# Tuning a minibinder against a Winogradskyella thioredoxin family protein

The target is a thioredoxin family protein from Winogradskyella.

Target sequence: MKNFLALIIICLVSSSSFSQNIEWEKDYPTALKKAQERKKVLIIYFNDRTNASMERLIKKEIFKSKAFKDISKNSTGLLIESPDNTEKYKFNSRVTSGHNPDKIFPSIKVINYKTNTRLPLLKEFKPSDIEGFLTQLKKLQK

Starting binder: QSLIYQIFRPLFRAMFQQLLAAARSGGLSREQAQSAWEQLIDDRVMFAAAFSDEISEEEEEEEEEEEEEEERALREALA

Computed backbone of the complex, before any changes:
């Protein structure tokens, strides 16, 4: 009984530790509030699902990277799936005009609201672009 | 039409006009101007969300149209 209870506790702790993936909000003001109040880094992922190969590249080379996983612990994610408003997400047009006015999908914007540091929009994903972006992410952590 | 919206809309326009004037005079780098624009949009969206019950759908659509025009004007000033 005592050993079984200890195993349950270890499994529960391990389960929470496994959840290192960023949680993606889709509502711009909700993500802004969370980033300004709690998880101070806002990561905006513009992805309209029209480029599956690039989506897979970004997951593999960016989202699964150590630098991205490390910063995700203090990050709010915002997923923008269209430059246009929908019935459920009425601020897509405004986040796009603010952070991605050229409407580049896929792209990634990163803002640290604690230091007011804003990375340039990542809109090209050659190896050198990715390496530069990951280096910038490491610097945001200090 | 909301009183709060009528008070704050001219202020948001004035803030943009200051940004645009600085960009036209060459007083801002492209990076500085982009950062200021992003902050302005963040602030306007937080205001719109905080007062969503007092701002009509028509007023929100006017803001989106004006913001598209503002972005174009800022881009032209930085060209």
């Amino acid at each position: 009984m005592k050993n079984f209870l200890a195993l349950i506790i270890i499994c529960l702790v391990s389960s929470s530790s496994f959840s290192q993936n960023i949680e993606w909000e889709k509502d711009y003001p909700t993500a802004l509030k969370k980033a300004q109040e709690r998880k101070k880094v806002l990561i905006i992922y513009f992805n309209d699902r029209t480029n599956a190969s690039m989506e897979r590249l970004i997951k593999k080379e960016i989202f699964k990277s150590k630098a991205f996983k490390d910063i995700s612990k203090n990050s709010t994610g915002l997923l923008i799936e269209s430059p246009d408003n929908t019935e459920k997400y009425k601020f897509n047009s405004r986040v796009t005009s603010g952070h991605n006015p050229d409407k580049i999908f896929p792209s990634i914007k990163v803002i640290n609201y604690k230091t007011n540091t804003r990375l340039p929009l990542l809109k090209e994903f050659k190896p050198s672009d990715i390496e530069g972006f990951l280096t910038q992410l490491k610097k945001l952590q200090k | 039409q909301s009183l709060i919206y009528q008070i704050f809309r001219p202020l948001f326009r004035a803030m943009f006009q200051q940004l645009l004037a600085a960009a036209r005079s060459g007083g801002l780098s492209r990076e500085q101007a982009q950062s200021a624009w992003e902050q302005l949009i963040d602030d306007r969206v937080m205001f719109a969300a905080a007062f969503s019950d007092e701002i009509s759908e028509e007023e929100e659509e006017e803001e989106e149209e004006e913001e598209e025009e503002e972005e174009r004007a800022l881009r032209e000033a930085l060209a």

All structures and binding outcomes here are computer predictions, with each design scored on its modelled interface rather than measured.

## 1. A49H + E64A

Binder A49, on helix 2, rests against target P29, while E64, on helix 3, hydrogen-bonds to target N85 and touches R94. The design scores above the starting binder and becomes the reference, the best so far and the base for further substitutions.

Both new residues keep their packing, the N85 bond goes, and binder E57 gains a salt bridge to target K90. Neither substitution can be credited alone.

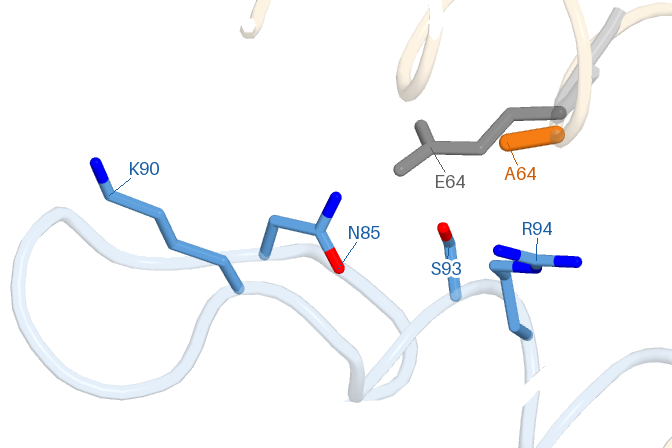
E64A near target N85, K90, S93 and R94, with the old side chain gray, the new one orange and target residues blue. These views use one predicted model apiece and draw its polar contacts as dashes; the text counts only contacts that most of the models share.

## 2. S35Q + E63F + A64N

Binder S35 grazes target R118, and E63 and A64 lie against target R94. This combination scores far below the reference. Q35 now packs against R118 and F63 against R94, but N64 only brushes target N85 and R94. Poorer packing around R94 may contribute.

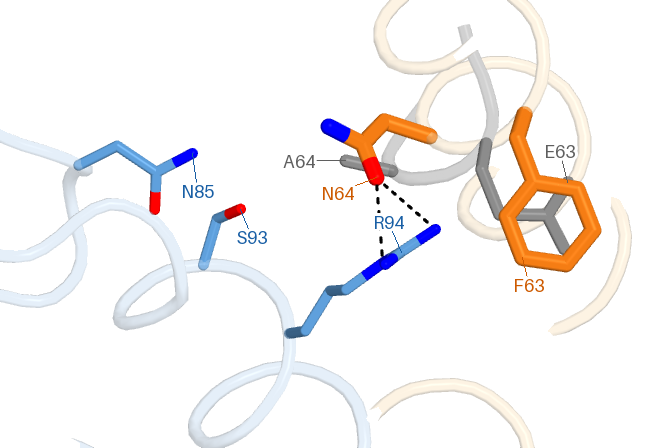
A64N and E63F beside target N85, S93 and R94.

## 3. E63A + E67A + R75L

Binder E63 touches target R94, E67 forms a salt bridge with it, and R75 pairs with target D102. The result scores far below the reference, and the binder cannot be placed reliably. Removing two charge pairs at once is a plausible cause.

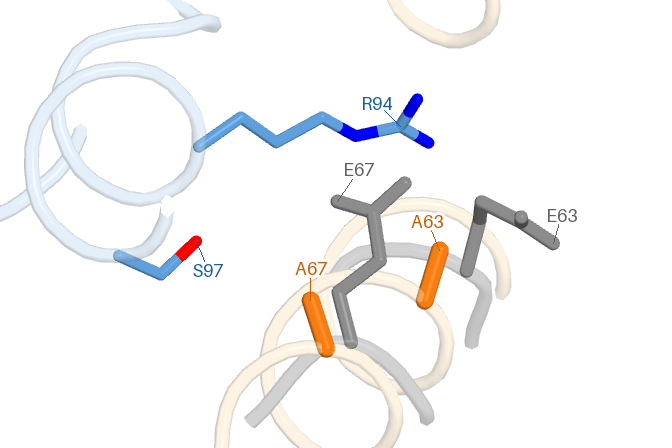
E67A and E63A near target R94 and S97.

## 4. V45Y + E67I

Binder V45 nestles among target Y28, P29, F91 and R94, while E67 pairs with that arginine. Far below the reference is where this design scores, with no dependable binding pose. Tyrosine may be too bulky for the site, and isoleucine cannot form a salt bridge.

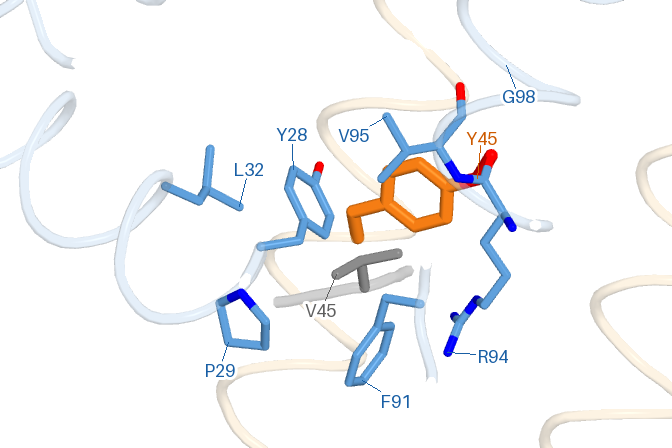
V45Y among target Y28, P29, L32, F91 and R94.

## 5. E38D + R75D

Binder E38 bridges target K109 and R118 and touches H99; R75 pairs with target D102. The design scores far below the reference, and its placement is uncertain. D38 may fall short of its partners, while D75 probably repels D102.

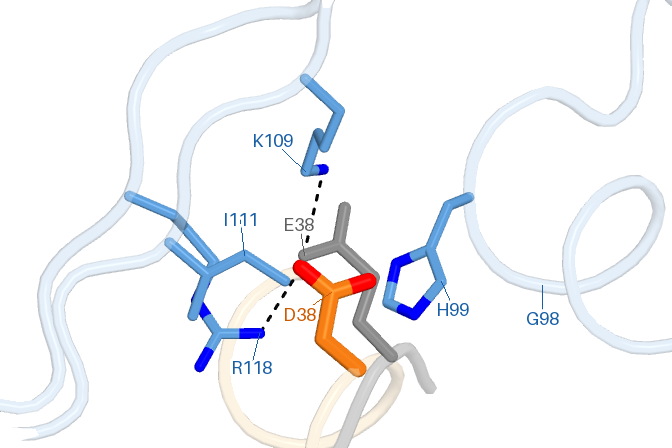
E38D near target H99, K109 and R118.

## 6. W37H + E63M

Binder W37 hydrogen-bonds to the backbone of target S97 and covers G98, and E63 touches target R94. With both replaced, the binder scores far below the reference and lacks a convincing pose. Histidine's smaller ring may cover the backbone poorly, though the lost negative charge could also matter.

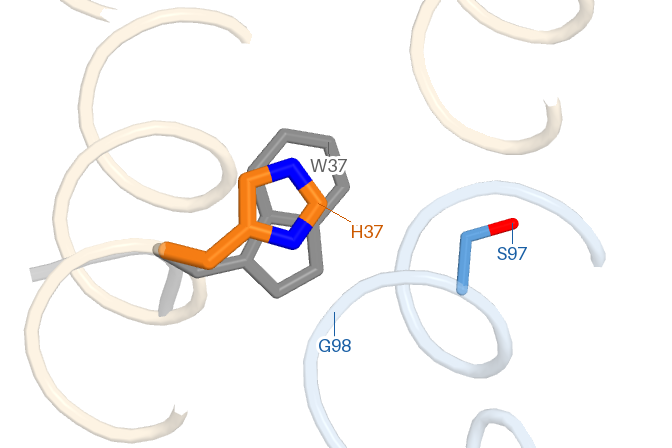
W37H beside target S97 and G98.

## 7. A48F

Binder A48 sits against target F91. This single substitution scores far below the reference. F48 touches both F91 and target R94, but binder E60 loses its salt bridge to R94. The ring probably disturbs the arginine, so the added packing comes at a price.

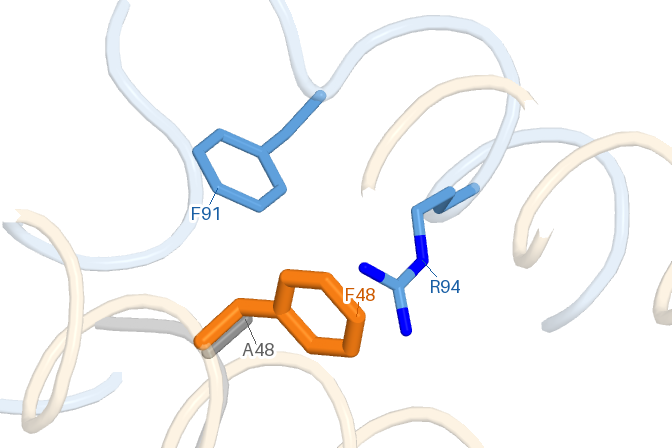
A48F beside target F91 and R94.

## 8. W37T + E63K

Binder W37 lies over target S97 and G98, and E63 contacts target R94. The pair scores far below the reference, leaving no trustworthy pose to inspect. Threonine lacks tryptophan's broad surface, and lysine may repel R94.

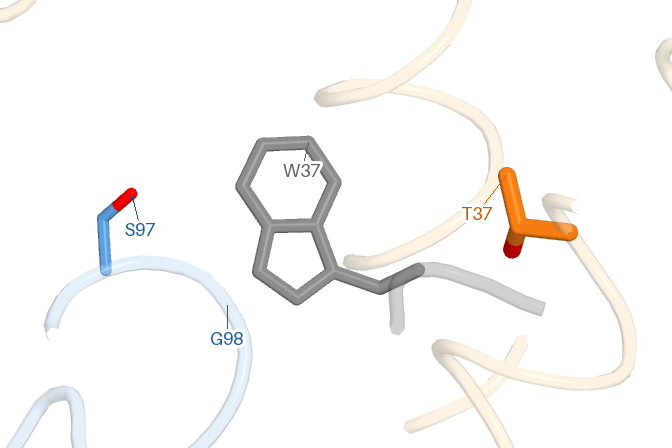
W37T, laid onto the earlier design's pose, near target S97 and G98.

## 9. M46Q

Binder M46 packs against target L32 and K33. With glutamine there, the design scores below the reference. Q46 keeps L32 and adds a hydrogen bond to target Q36, but loses K33. The polar bond apparently does not repay the lost nonpolar packing.

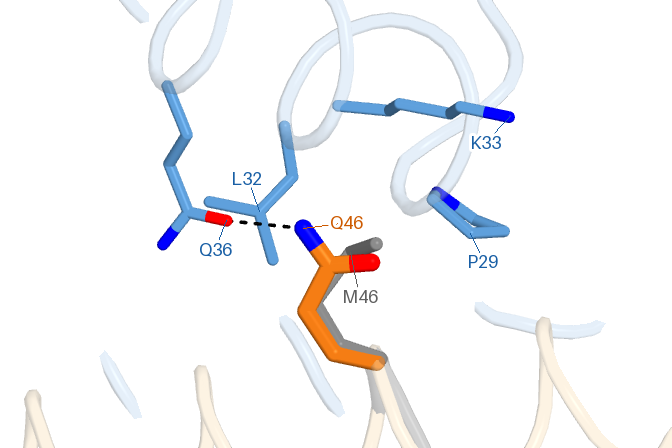
M46Q near target L32, K33 and Q36.

## 10. M46L + E63D + R75Q

Binder M46 touches target L32 and K33, E63 touches target R94, and R75 pairs with target D102. Together the substitutions score far below the reference.

L46 preserves both contacts, but D63 hardly reaches R94, Q75 finds no lasting partner, and binder E60 loses its bridge to R94. The missing charge pairs look more responsible than the leucine.

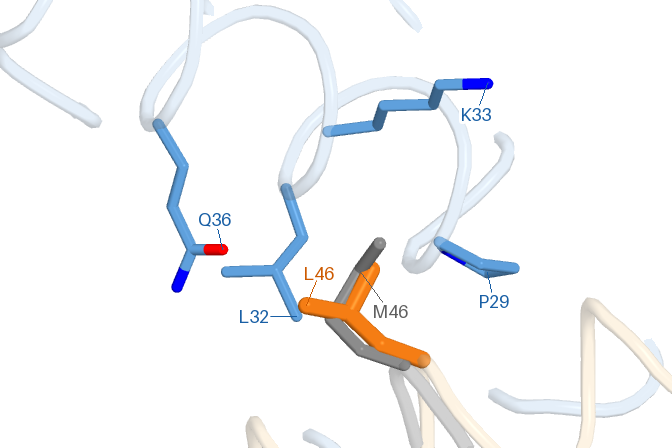
M46L near target L32, K33 and Q36.

## 11. E38L

Binder E38 touches target H99 and forms salt bridges with K109 and R118. The leucine version scores far below the reference.

L38 packs against target G98, H99 and R118 but has no charge to offer. Binder W37 also loses its bond to target S97, and binder D42 its links to H99 and R118. The glutamate seems to steady a wider polar network.

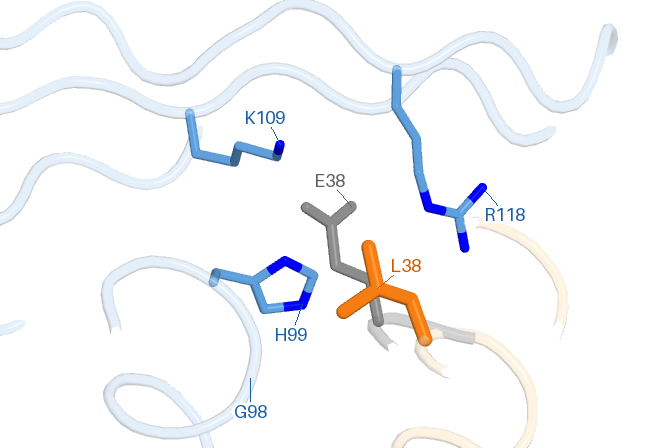
E38L among target G98, H99, K109 and R118.

## 12. R75Q

Binder R75 forms a salt bridge with target D102. On its own, the substitution scores far below the reference. Q75 makes no stable target contact, and binder W37 loses its packing against target G98. In this setting, the bridge probably helps anchor the end of helix 3.

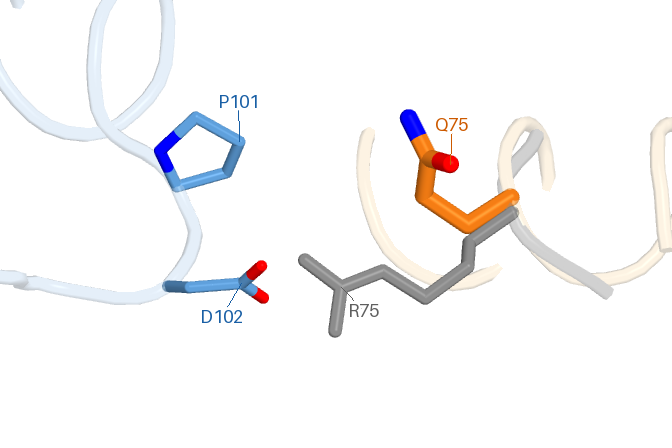
R75Q beside target P101 and D102.

## 13. E60Y

Binder E60 pairs with target R94. The design scores below the reference. Y60 lies against target K90 and F91 instead, while binder E63 and E68 gain bridges to target R94 and K103, respectively. These gains seem to compensate only partly for the original charge pair.

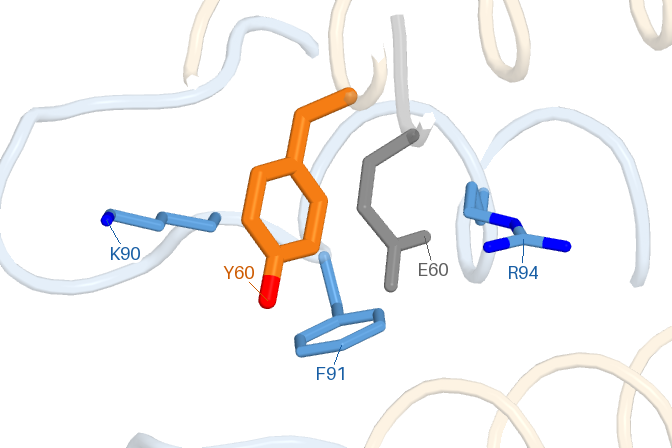
E60Y near target K90, F91 and R94.

## 14. E38H + R75K

Binder E38 bridges target K109 and R118, and R75 bridges target D102. Scoring far below the reference, this design has no well-defined placement. Lysine keeps the positive charge, so the largely neutral histidine is the likelier culprit, though the two effects are not separated.

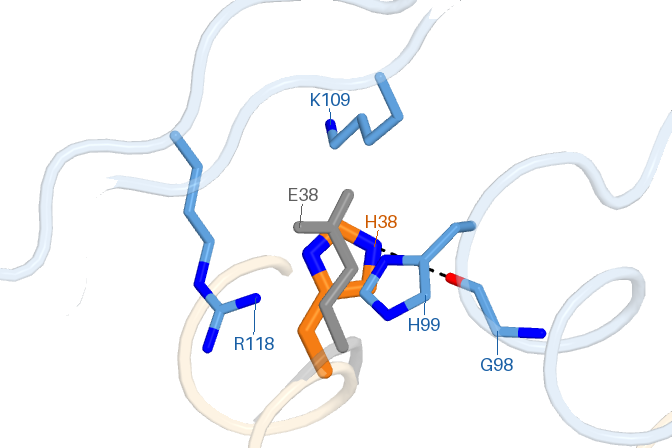
E38H near target H99, K109 and R118.

## 15. E71A

Binder E71 rests against target P101. The design scores above the reference and replaces it.

A71 only skims target S97 and P101, but binder E68 gains a salt bridge to target K103. Trimming a glutamate that had no charged partner on the target may let helix 3 settle more favorably.

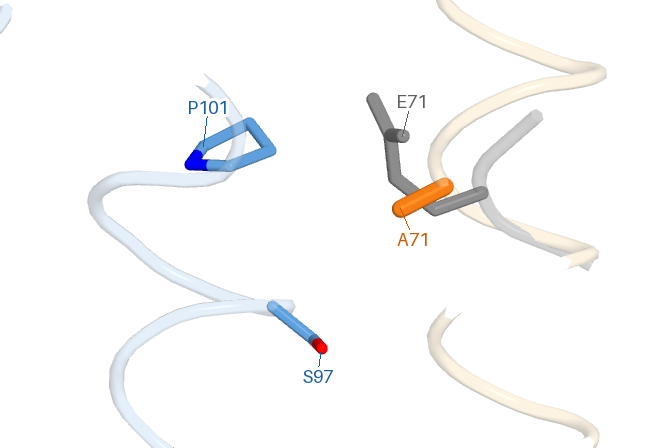
E71A beside target S97 and P101.

## 16. E38Q + I41M + A64E

Binder E38 bridges target K109 and R118, I41 touches target G98, and A64 touches target R94. The trio scores far below the new reference.

Q38 hydrogen-bonds to R118, M41 extends to R94, and E64 recovers its bond to target N85. However, both salt bridges from position 38 vanish, as does the one from binder D42 to R118. Those losses probably outweigh the gains, consistent with E38L.

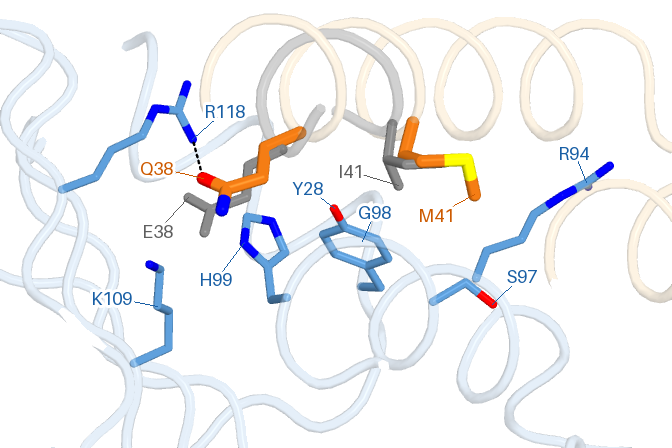
E38Q and I41M near target R94, G98, H99, K109 and R118.

## 17. D42E + M46L + R75Q

Binder D42 hydrogen-bonds to target Y28, H99 and Y113, touches L32 and bridges R118. Binder M46 contacts target L32 and K33, and R75 pairs with target D102. This design scores above the reference, and all three substitutions carry forward.

E42 keeps L32, Y113 and R118, adds packing against Y113, and trades the Y28 and H99 bonds for one to target Q36. L46 retains methionine's contacts, and Q75 rests on target P101. M46L and R75Q also appeared in design 10, and R75Q alone was costly, so the longer acid at 42 is the likeliest source of the gain, though it is never tested alone.

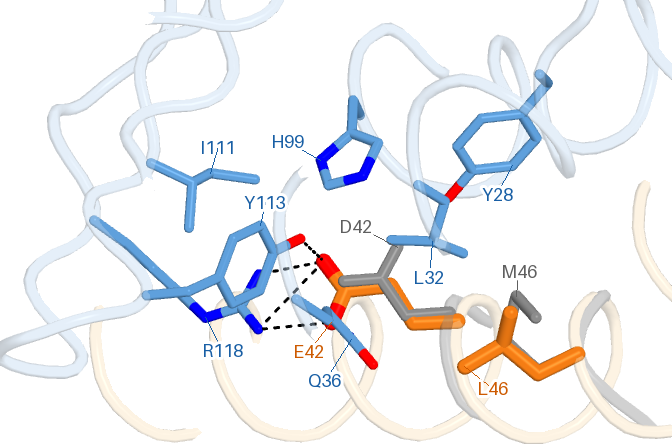
D42E and M46L among target Y28, L32, Q36, H99, Y113 and R118.

## 18. E42V + E67A + Q75N

Binder E42 engages target L32, Q36, Y113 and R118, E67 bridges target R94, and Q75 touches target P101. The design scores far below the reference.

V42 retains only L32, A67 just grazes target S97, and N75 scarcely reaches target P101 and D102. Losing two salt bridges and the hydrogen bonds of E42 probably explains much of the drop.

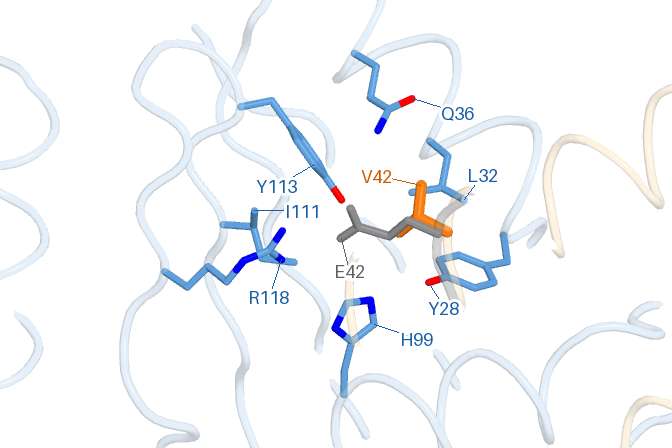
E42V near target L32, Q36, Y113 and R118.

## What the target wants from a binder

Design 17 is the best overall. It carries D42E + M46L + A49H + E64A + E71A + R75Q and scores far above the start, with a confidently predicted interface.

Final binder: QSLIYQIFRPLFRAMFQQLLAAARSGGLSREQAQSAWEQLIEDRVLFAHAFSDEISEEEEEEEAEEEEEEARALQEALA

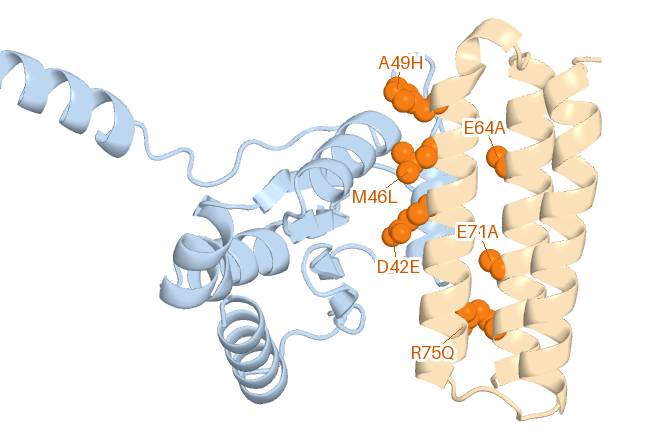
The final complex, with the target pale blue, the binder pale orange and side chains that differ from the start as orange spheres.

On binder helix 2, the predictions favor glutamates at 38 and 42: the first pairs with target K109 and R118, and the second reaches target Q36, Y113 and R118. Around them, they favor tryptophan at 37 over the target's S97 and G98 backbone, compact nonpolar residues at 45 and 48 beside target F91, and leucine or methionine at 46.

On helix 3, they favor acids facing the target's basic residues: binder E60 and E67 at R94, E57 at K90, and E68 at K103. Alanine suits 71 and is at least compatible with 64. Position 75 depends on context, with arginine preferred until glutamine arrives alongside D42E + M46L.

The predictions argue against neutralizing E38, replacing A48 or E60 with an aromatic ring, and putting polar glutamine at 46. Shrinking W37, enlarging V45 and removing the charge at 42 or 67 also look unfavorable, though that evidence comes only from combined substitutions.